# Designing a nanobody against a DUF2442 domain-containing protein

The target, a DUF2442 domain-containing protein: MILNITNVEYLGDYSLLCLFNNGKKKRVDLTPLLSYPAFEELKDKSKFIQFGLDGTIFWANGADVSPEYLFDHGVDEA

The starting nanobody, numbered sequentially along its chain: QVQLQESGGGLVQAGGSLRLSCVASGRPISNAVMVWFRQAPGKERKFVAAINGGVTLDAESVKGRFTISRDNAKNTVHLQMNSLKPEDTAVYYCHSIYRYHRDEYWGKGTQVTVSS

Predicted structure:
Amino acid sequence: MILNITNVEYLGDYSLLCLFNNGKKKRVDLTPLLSYPAFEELKDKSKFIQFGLDGTIFWANGADVSPEYLFDHGVDEA
Amino acid sequence: QVQLQESGGGLVQAGGSLRLSCVASGRPISNAVMVWFRQAPGKERKFVAAINGGVTLDAESVKGRFTISRDNAKNTVHLQMNSLKPEDTAVYYCHSIYRYHRDEYWGKGTQVTVSS
């Protein structure tokens, strides 16, 4: 099955709650990504809060995060 | 598609209050990130406040004075502006960002003028 994000919620700070097409929910802290150049601008929470979902979770500056990353690095949510 | 219409701007003395509203038509705002920006003459458009789900974020320059909220039943987002200062003078813009990032909309703005 090709992994896909069907819904995303902002949890504050740099954390997201992602629902996947396999029924799993994962809470993901994206703080580790902020050290990469593409994500550095998103340390500004006013920019981080403005994410979208279109195959990936993405921001206006061109940064994106794949469903596979979010699934592999997320924590299962009961 | 989606149209955003701001209201509630005007002339107010320093220390006063205003409540801005932004009514959306075409799509529900319940799944959108709603943002207020402002632009003073000759300046860049600057972030004021945002609401995404149940989480709000305010710019440091307005923290404690401005409150963003939304009423999903009326498809409206508000900005309560208290303790207004002359430096708050700007055109205030409502902005919506739906699940797909290319699905963004801007209002035409409402003027807020704060006199000393």

All structures and binding changes here come from a computational model, and none has been observed in an experiment.

## The loops around target I49 and F58

Round 1 combines V33→S, N52→Q and I97→K, and predicted binding drops sharply. In the starting design, our first reference, binder V33 in CDR1 grazes target I49 and F51. N52 in CDR2 rests against target Y10 and I49 and hydrogen-bonds to the I49 backbone, while I97 in CDR3 meets target Q50. The variant cannot be placed reliably on the target. A longer amide might overshoot the hydrogen bond, or lysine's charge might fit poorly, but the effects cannot be separated.

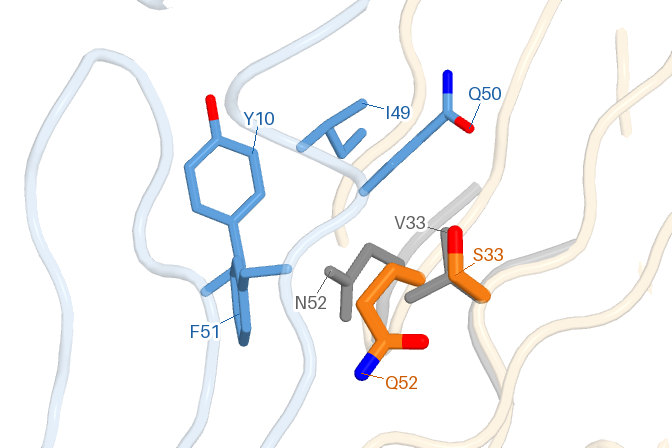
N52→Q and V33→S laid onto the reference pose near target Y10, I49, Q50 and F51, with old side chains gray, new ones orange and target residues blue. Each close-up shows one of several predicted models, with close polar atoms joined by dashes; only those that persist from model to model count as bonds in the text.

In round 2, the A50→L variant is predicted to bind far less favorably than the reference. Binder A50, in CDR2, sets its methyl group against target I49. With leucine, the model finds no convincing binding position, which suggests there is little spare room here.

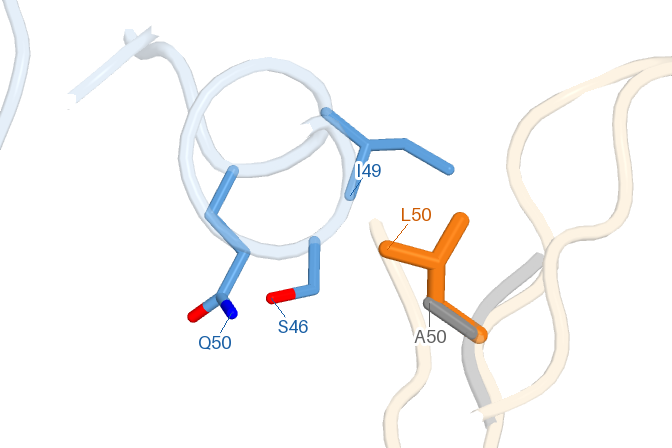
A50→L laid onto the reference pose beside target S46, I49 and Q50.

Relative to the reference, round 3's H101→T makes the predicted interaction weaker. The binder's histidine, in CDR3, lies against target F58 and A60, whereas threonine keeps no lasting contact. In this version of the loop, the smaller side chain probably cannot reach the same surface.

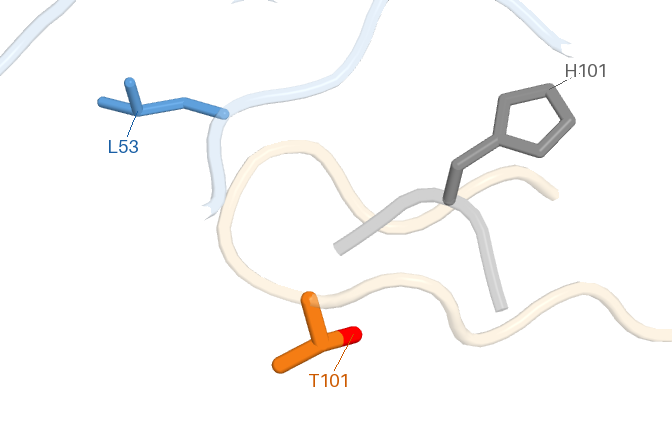
H101→T near target L53, with the old binder laid onto the new pose.

Round 4 tries L57→Q, and predicted binding falls steeply. Binder L57, in CDR2, covers K45, S46 and I49 on the target's helix. Glutamine is longer and more polar and may fit that patch poorly, though the variant's placement is too uncertain to tell. The starting design remains the reference.

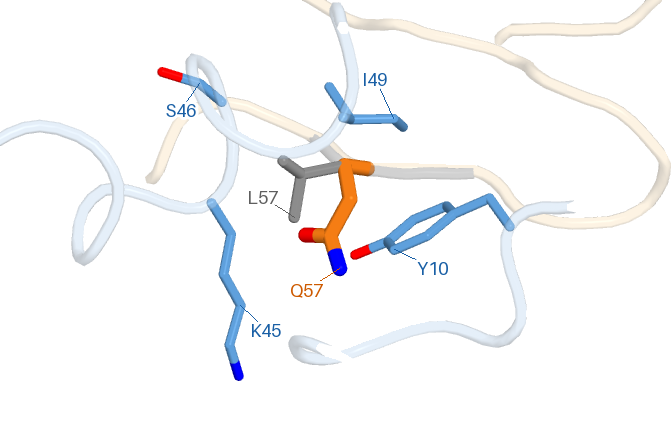
L57→Q laid onto the reference pose near target Y10, K45, S46 and I49.

## CDR3 along target L53

In round 5, the variant with V33→T, Y98→G, R99→Y and H101→T is predicted to bind more favorably and becomes the reference. Threonine resembles valine in shape but carries a hydroxyl, and binder T33 now sits against target I49 and hydrogen-bonds to its backbone. Binder Y98 had no persistent contact, while G98 brushes target G52, L53 and F58. Y99 keeps the arginine's contact with target L53 but trades its backbone bond there for a hydrogen bond to the backbone of target T6. T101 only skims target F58.

Nearby, binder N52 moves its hydrogen bond from the target's I49 backbone to that of Y10. No substitution can take sole credit, and H101→T, unfavorable alone, is carried forward with the rest.

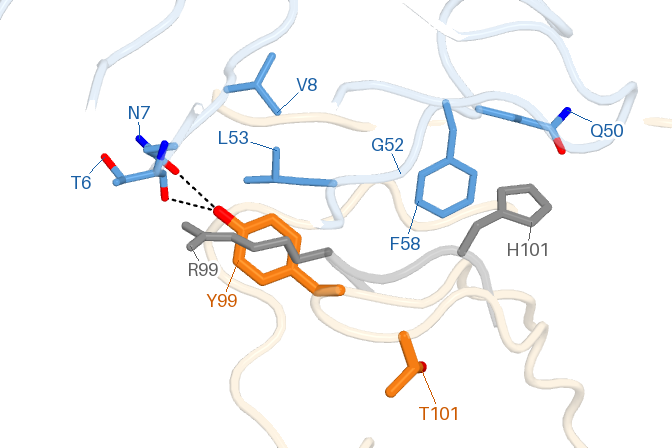
R99→Y and H101→T near target T6, N7, V8, L53 and F58.

Round 6's Y100→G strengthens the predicted interaction and is kept in the new reference. Tyrosine and glycine at binder position 100 both make a backbone-to-backbone hydrogen bond with target L53, so that bond needs no ring. With glycine, binder G98 also bonds to the L53 backbone, while I97 shifts from target F58 to F51 and V55 leaves target L11. Glycine's flexibility plausibly lets the loop settle along the target's strand.

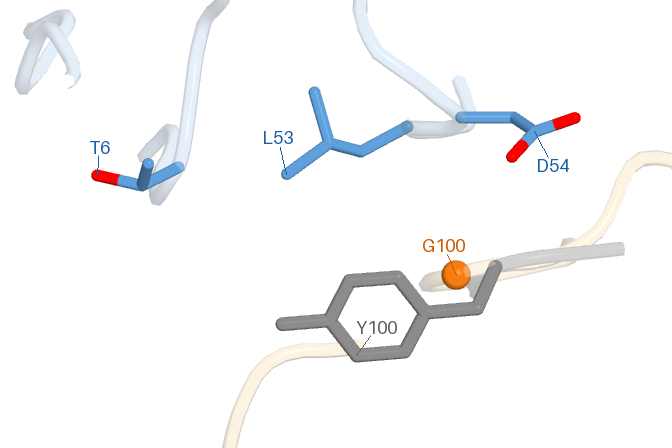
Y100→G beside target T6, L53 and D54.

## CDR1 and CDR2 near target E9 and F51

Round 7 brings A32→D, G54→R and L57→D, and predicted binding goes up, making this the reference. Binder position 32 has no stable contact before or after. G54 had none either, but the binder's new R54 forms a salt bridge with target E9. D57 lies against target S46 and I49, where leucine touched K45 and I49. Meanwhile, binder T33 moves its hydrogen bond to the backbone of target F51, and N52 returns to the I49 backbone.

The salt bridge is an appealing explanation, but it is never tested alone. Position 57 evidently can be polar in this setting, despite the glutamine result.

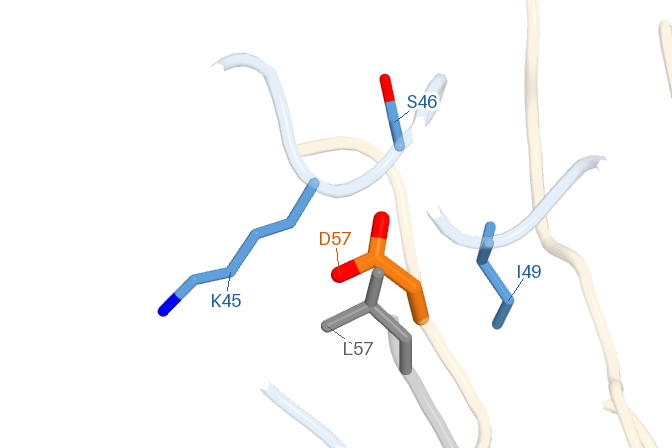
L57→D beside target K45, S46 and I49.

In round 8, the variant with T33→V, G98→L and E104→A is computed to bind less favorably than the reference. Binder V33 cannot make threonine's hydrogen bond to target F51, and L98 loses glycine's backbone bond to target L53. A104 gives up the glutamate's faint contact with target F58 and A60. Binder R102 also switches its salt bridge from target D64 to D54. The lost hydrogen bonds are the likeliest cost.

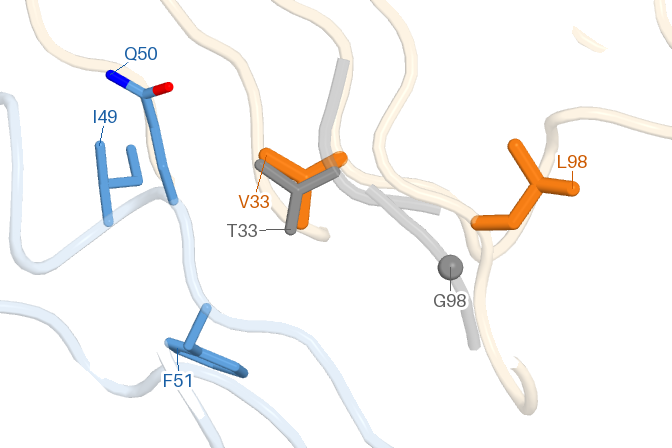
T33→V and G98→L near target I49, Q50 and F51.

Round 9 combines N52→D, T56→D, G98→N and G100→K, which makes the predicted interaction much weaker. In the reference, binder N52 bonds to the backbone of target I49, T56 grazes that residue, and both glycines bond to the backbone of target L53. No dependable complex emerges for the variant. Aspartate lacks asparagine's side-chain hydrogen-bond donor, and replacing the glycines may restrict the loop, so there are several suspects.

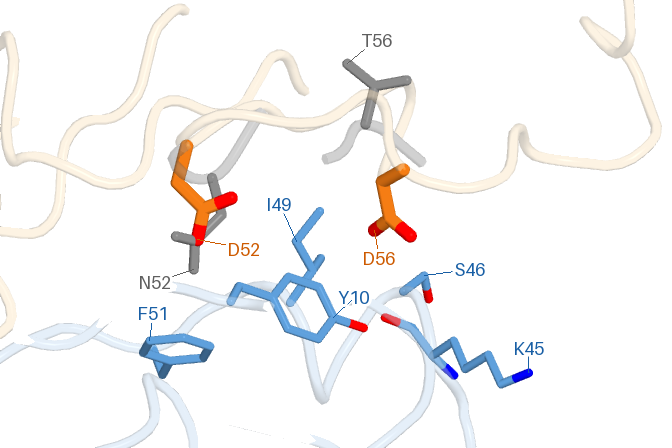
N52→D and T56→D laid onto the reference pose near target Y10, S46, I49 and F51.

## The tip of CDR3

Round 10 tries T101→H, and predicted binding stays about the same, so the reference keeps threonine. Either binder residue makes a backbone-to-backbone hydrogen bond with target L53. Histidine's advantage in round 3 has gone, probably because the remodelled loop now uses this position's backbone more than its side chain.

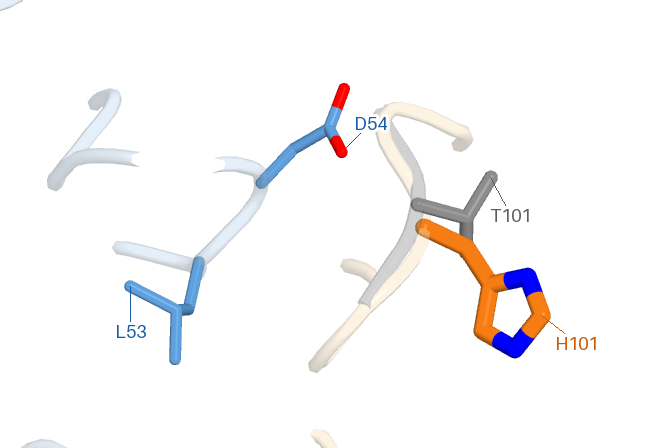
T101→H beside target L53 and D54.

In round 11, the Y99→V variant is predicted to bind less favorably. In the reference, binder Y99 touches target V8 and L53 and hydrogen-bonds to target N7 and the V8 backbone. Valine retains only the L53 contact, and binder T101 loses its backbone bond to L53. Tyrosine's long ring and hydroxyl seem to bridge the two target strands in a way valine cannot.

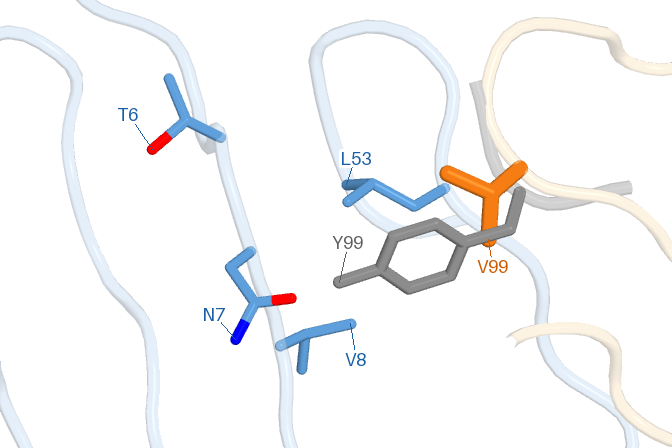
Y99→V near target T6, N7, V8 and L53.

## The surface around target I49, Q50 and F58

Round 12's V55→G, D57→W and I97→V leave the predicted interaction far weaker than the reference's. Binder V55 normally leans on target Y10 and G12, D57 on S46 and I49, and I97 on Q50 and F58. The model cannot settle on a position for the variant. Trimming the hydrophobic side chains may leave gaps, and tryptophan may crowd the helix.

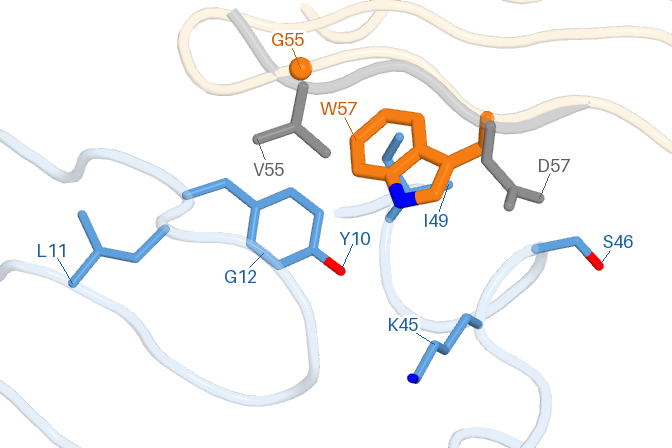
D57→W and V55→G laid onto the reference pose near target Y10, G12, S46 and I49.

Round 13 tests I97→L, T101→D and R102→D, and predicted binding drops a long way, again without a trustworthy structure. In the reference, binder R102 lies against target D54 and F58 and forms a salt bridge with target D64. Aspartates at 101 and 102 would bring negative charge to an already acidic patch. Repulsion is plausible, though leucine's different branching could also disturb the fit against target Q50 and F58.

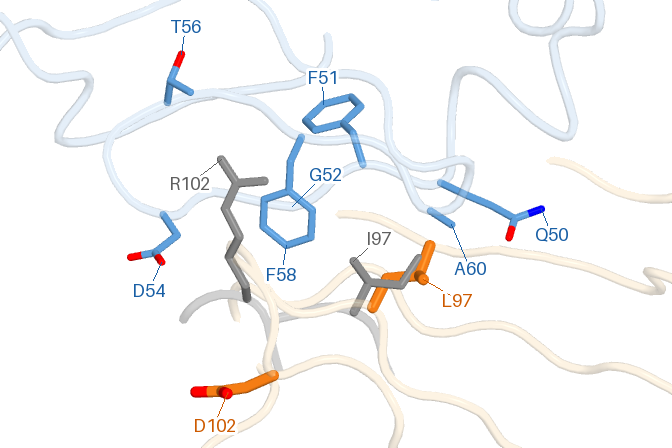
I97→L and R102→D laid onto the reference pose near target Q50, D54, F58 and A60.

In round 14, the variant with T33→Q, I97→Y and G100→W is computed to bind much less favorably. Each substitution enlarges a binder residue at the interface: T33 at the backbone of target F51, I97 against target Q50 and F58, and G100 at the backbone of target L53. Crowding is a reasonable guess, but the modelled complex is too uncertain to locate a clash.

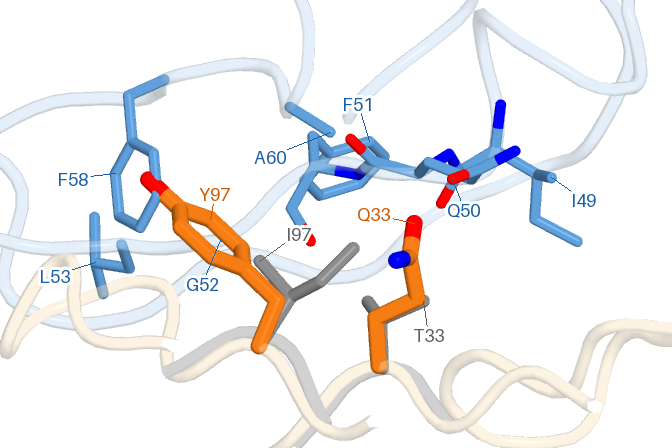
I97→Y and T33→Q laid onto the reference pose near target Q50, F51, L53 and F58.

Round 15 combines I51→F, N52→E, D57→N and G98→E, and the predicted interaction becomes far weaker. Binder I51 has no regular target contact, but N52 and D57 both meet target I49, and G98 bonds to target L53. The variant has no reliable placement. Glutamate at 52 cannot donate asparagine's side-chain hydrogen bond, which may contribute alongside the other changes.

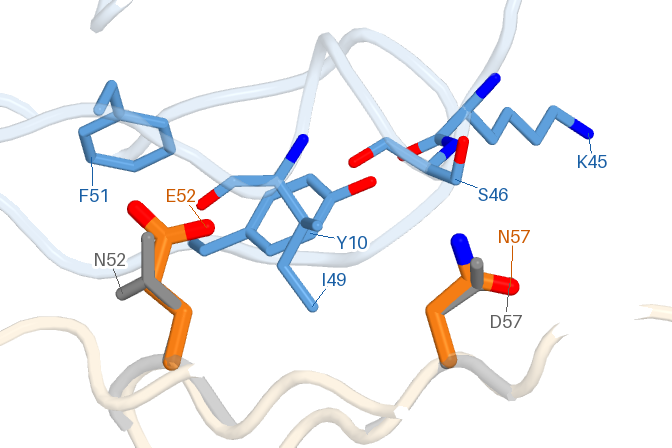
N52→E and D57→N laid onto the reference pose near target Y10, S46, I49 and F51.

Round 16 makes T33→V alone, and predicted binding goes down. Binder V33 only brushes target I49, Q50 and F51, and the hydrogen bond to the F51 backbone disappears. As in round 8, binder I97 leaves target F58 and R102 switches from target D64 to D54. G98 loses its bond to target L53 even though it is still glycine. Since valine and threonine are similar in size, the hydroxyl appears to matter, perhaps by helping position CDR3 too.

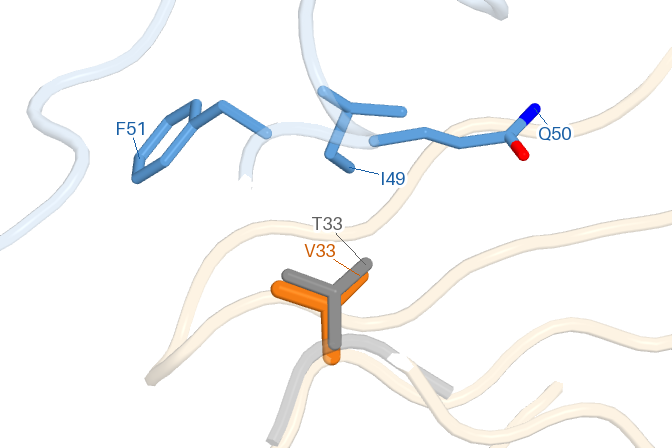
T33→V beside target I49, Q50 and F51.

## The whole interface

The best design is the reference from round 7, predicted to bind far better than the start, with a confidently modelled interface. It carries A32→D, V33→T, G54→R, L57→D, Y98→G, R99→Y, Y100→G and H101→T.

Its sequence: QVQLQESGGGLVQAGGSLRLSCVASGRPISNDTMVWFRQAPGKERKFVAAINGRVTDDAESVKGRFTISRDNAKNTVHLQMNSLKPEDTAVYYCHSIGYGTRDEYWGKGTQVTVSS

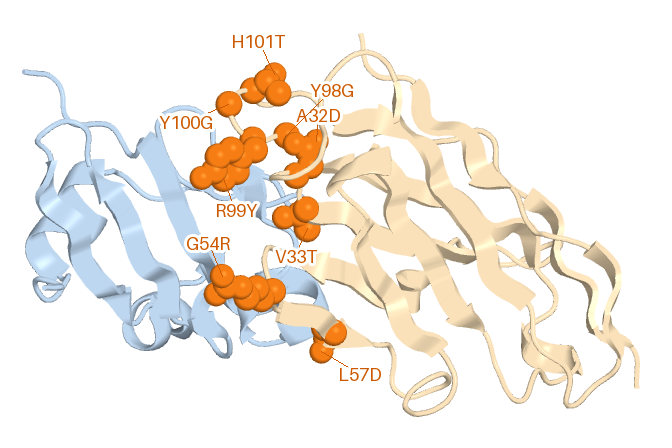
The final complex, with the target pale blue, the binder pale orange and side chains that differ from the start shown as orange spheres.

## What this target wants

The predictions favor a binder that hydrogen-bonds to the target's exposed backbone. Single substitutions support a small hydroxyl-bearing threonine at binder position 33, facing target F51, and a tyrosine at 99, reaching target N7 and V8. They also favor glycine at 100 in a loop whose backbone, including that of G98, pairs with target L53. In that loop, position 101 accepts threonine or histidine.

Around target I49, the predictions favor a small alanine at binder position 50. The best design also keeps N52 as a hydrogen-bonding amide, D57 against the helix, and hydrophobic V55 and I97 against target Y10 and Q50/F58 respectively. Its R54 and R102 complement target E9 and D64. Evidence for these last six comes only from combined substitutions. Binder V35 and framework F47, touching target Q50 and S46, are untested.

The clearest things to avoid, by these predictions, are leucine at binder position 50, glutamine at 57, and valine at 33 or 99. More tentatively, they argue against replacing N52 or I97, adding side chains at 98 and 100, and facing target D54 and D64 with negative charge.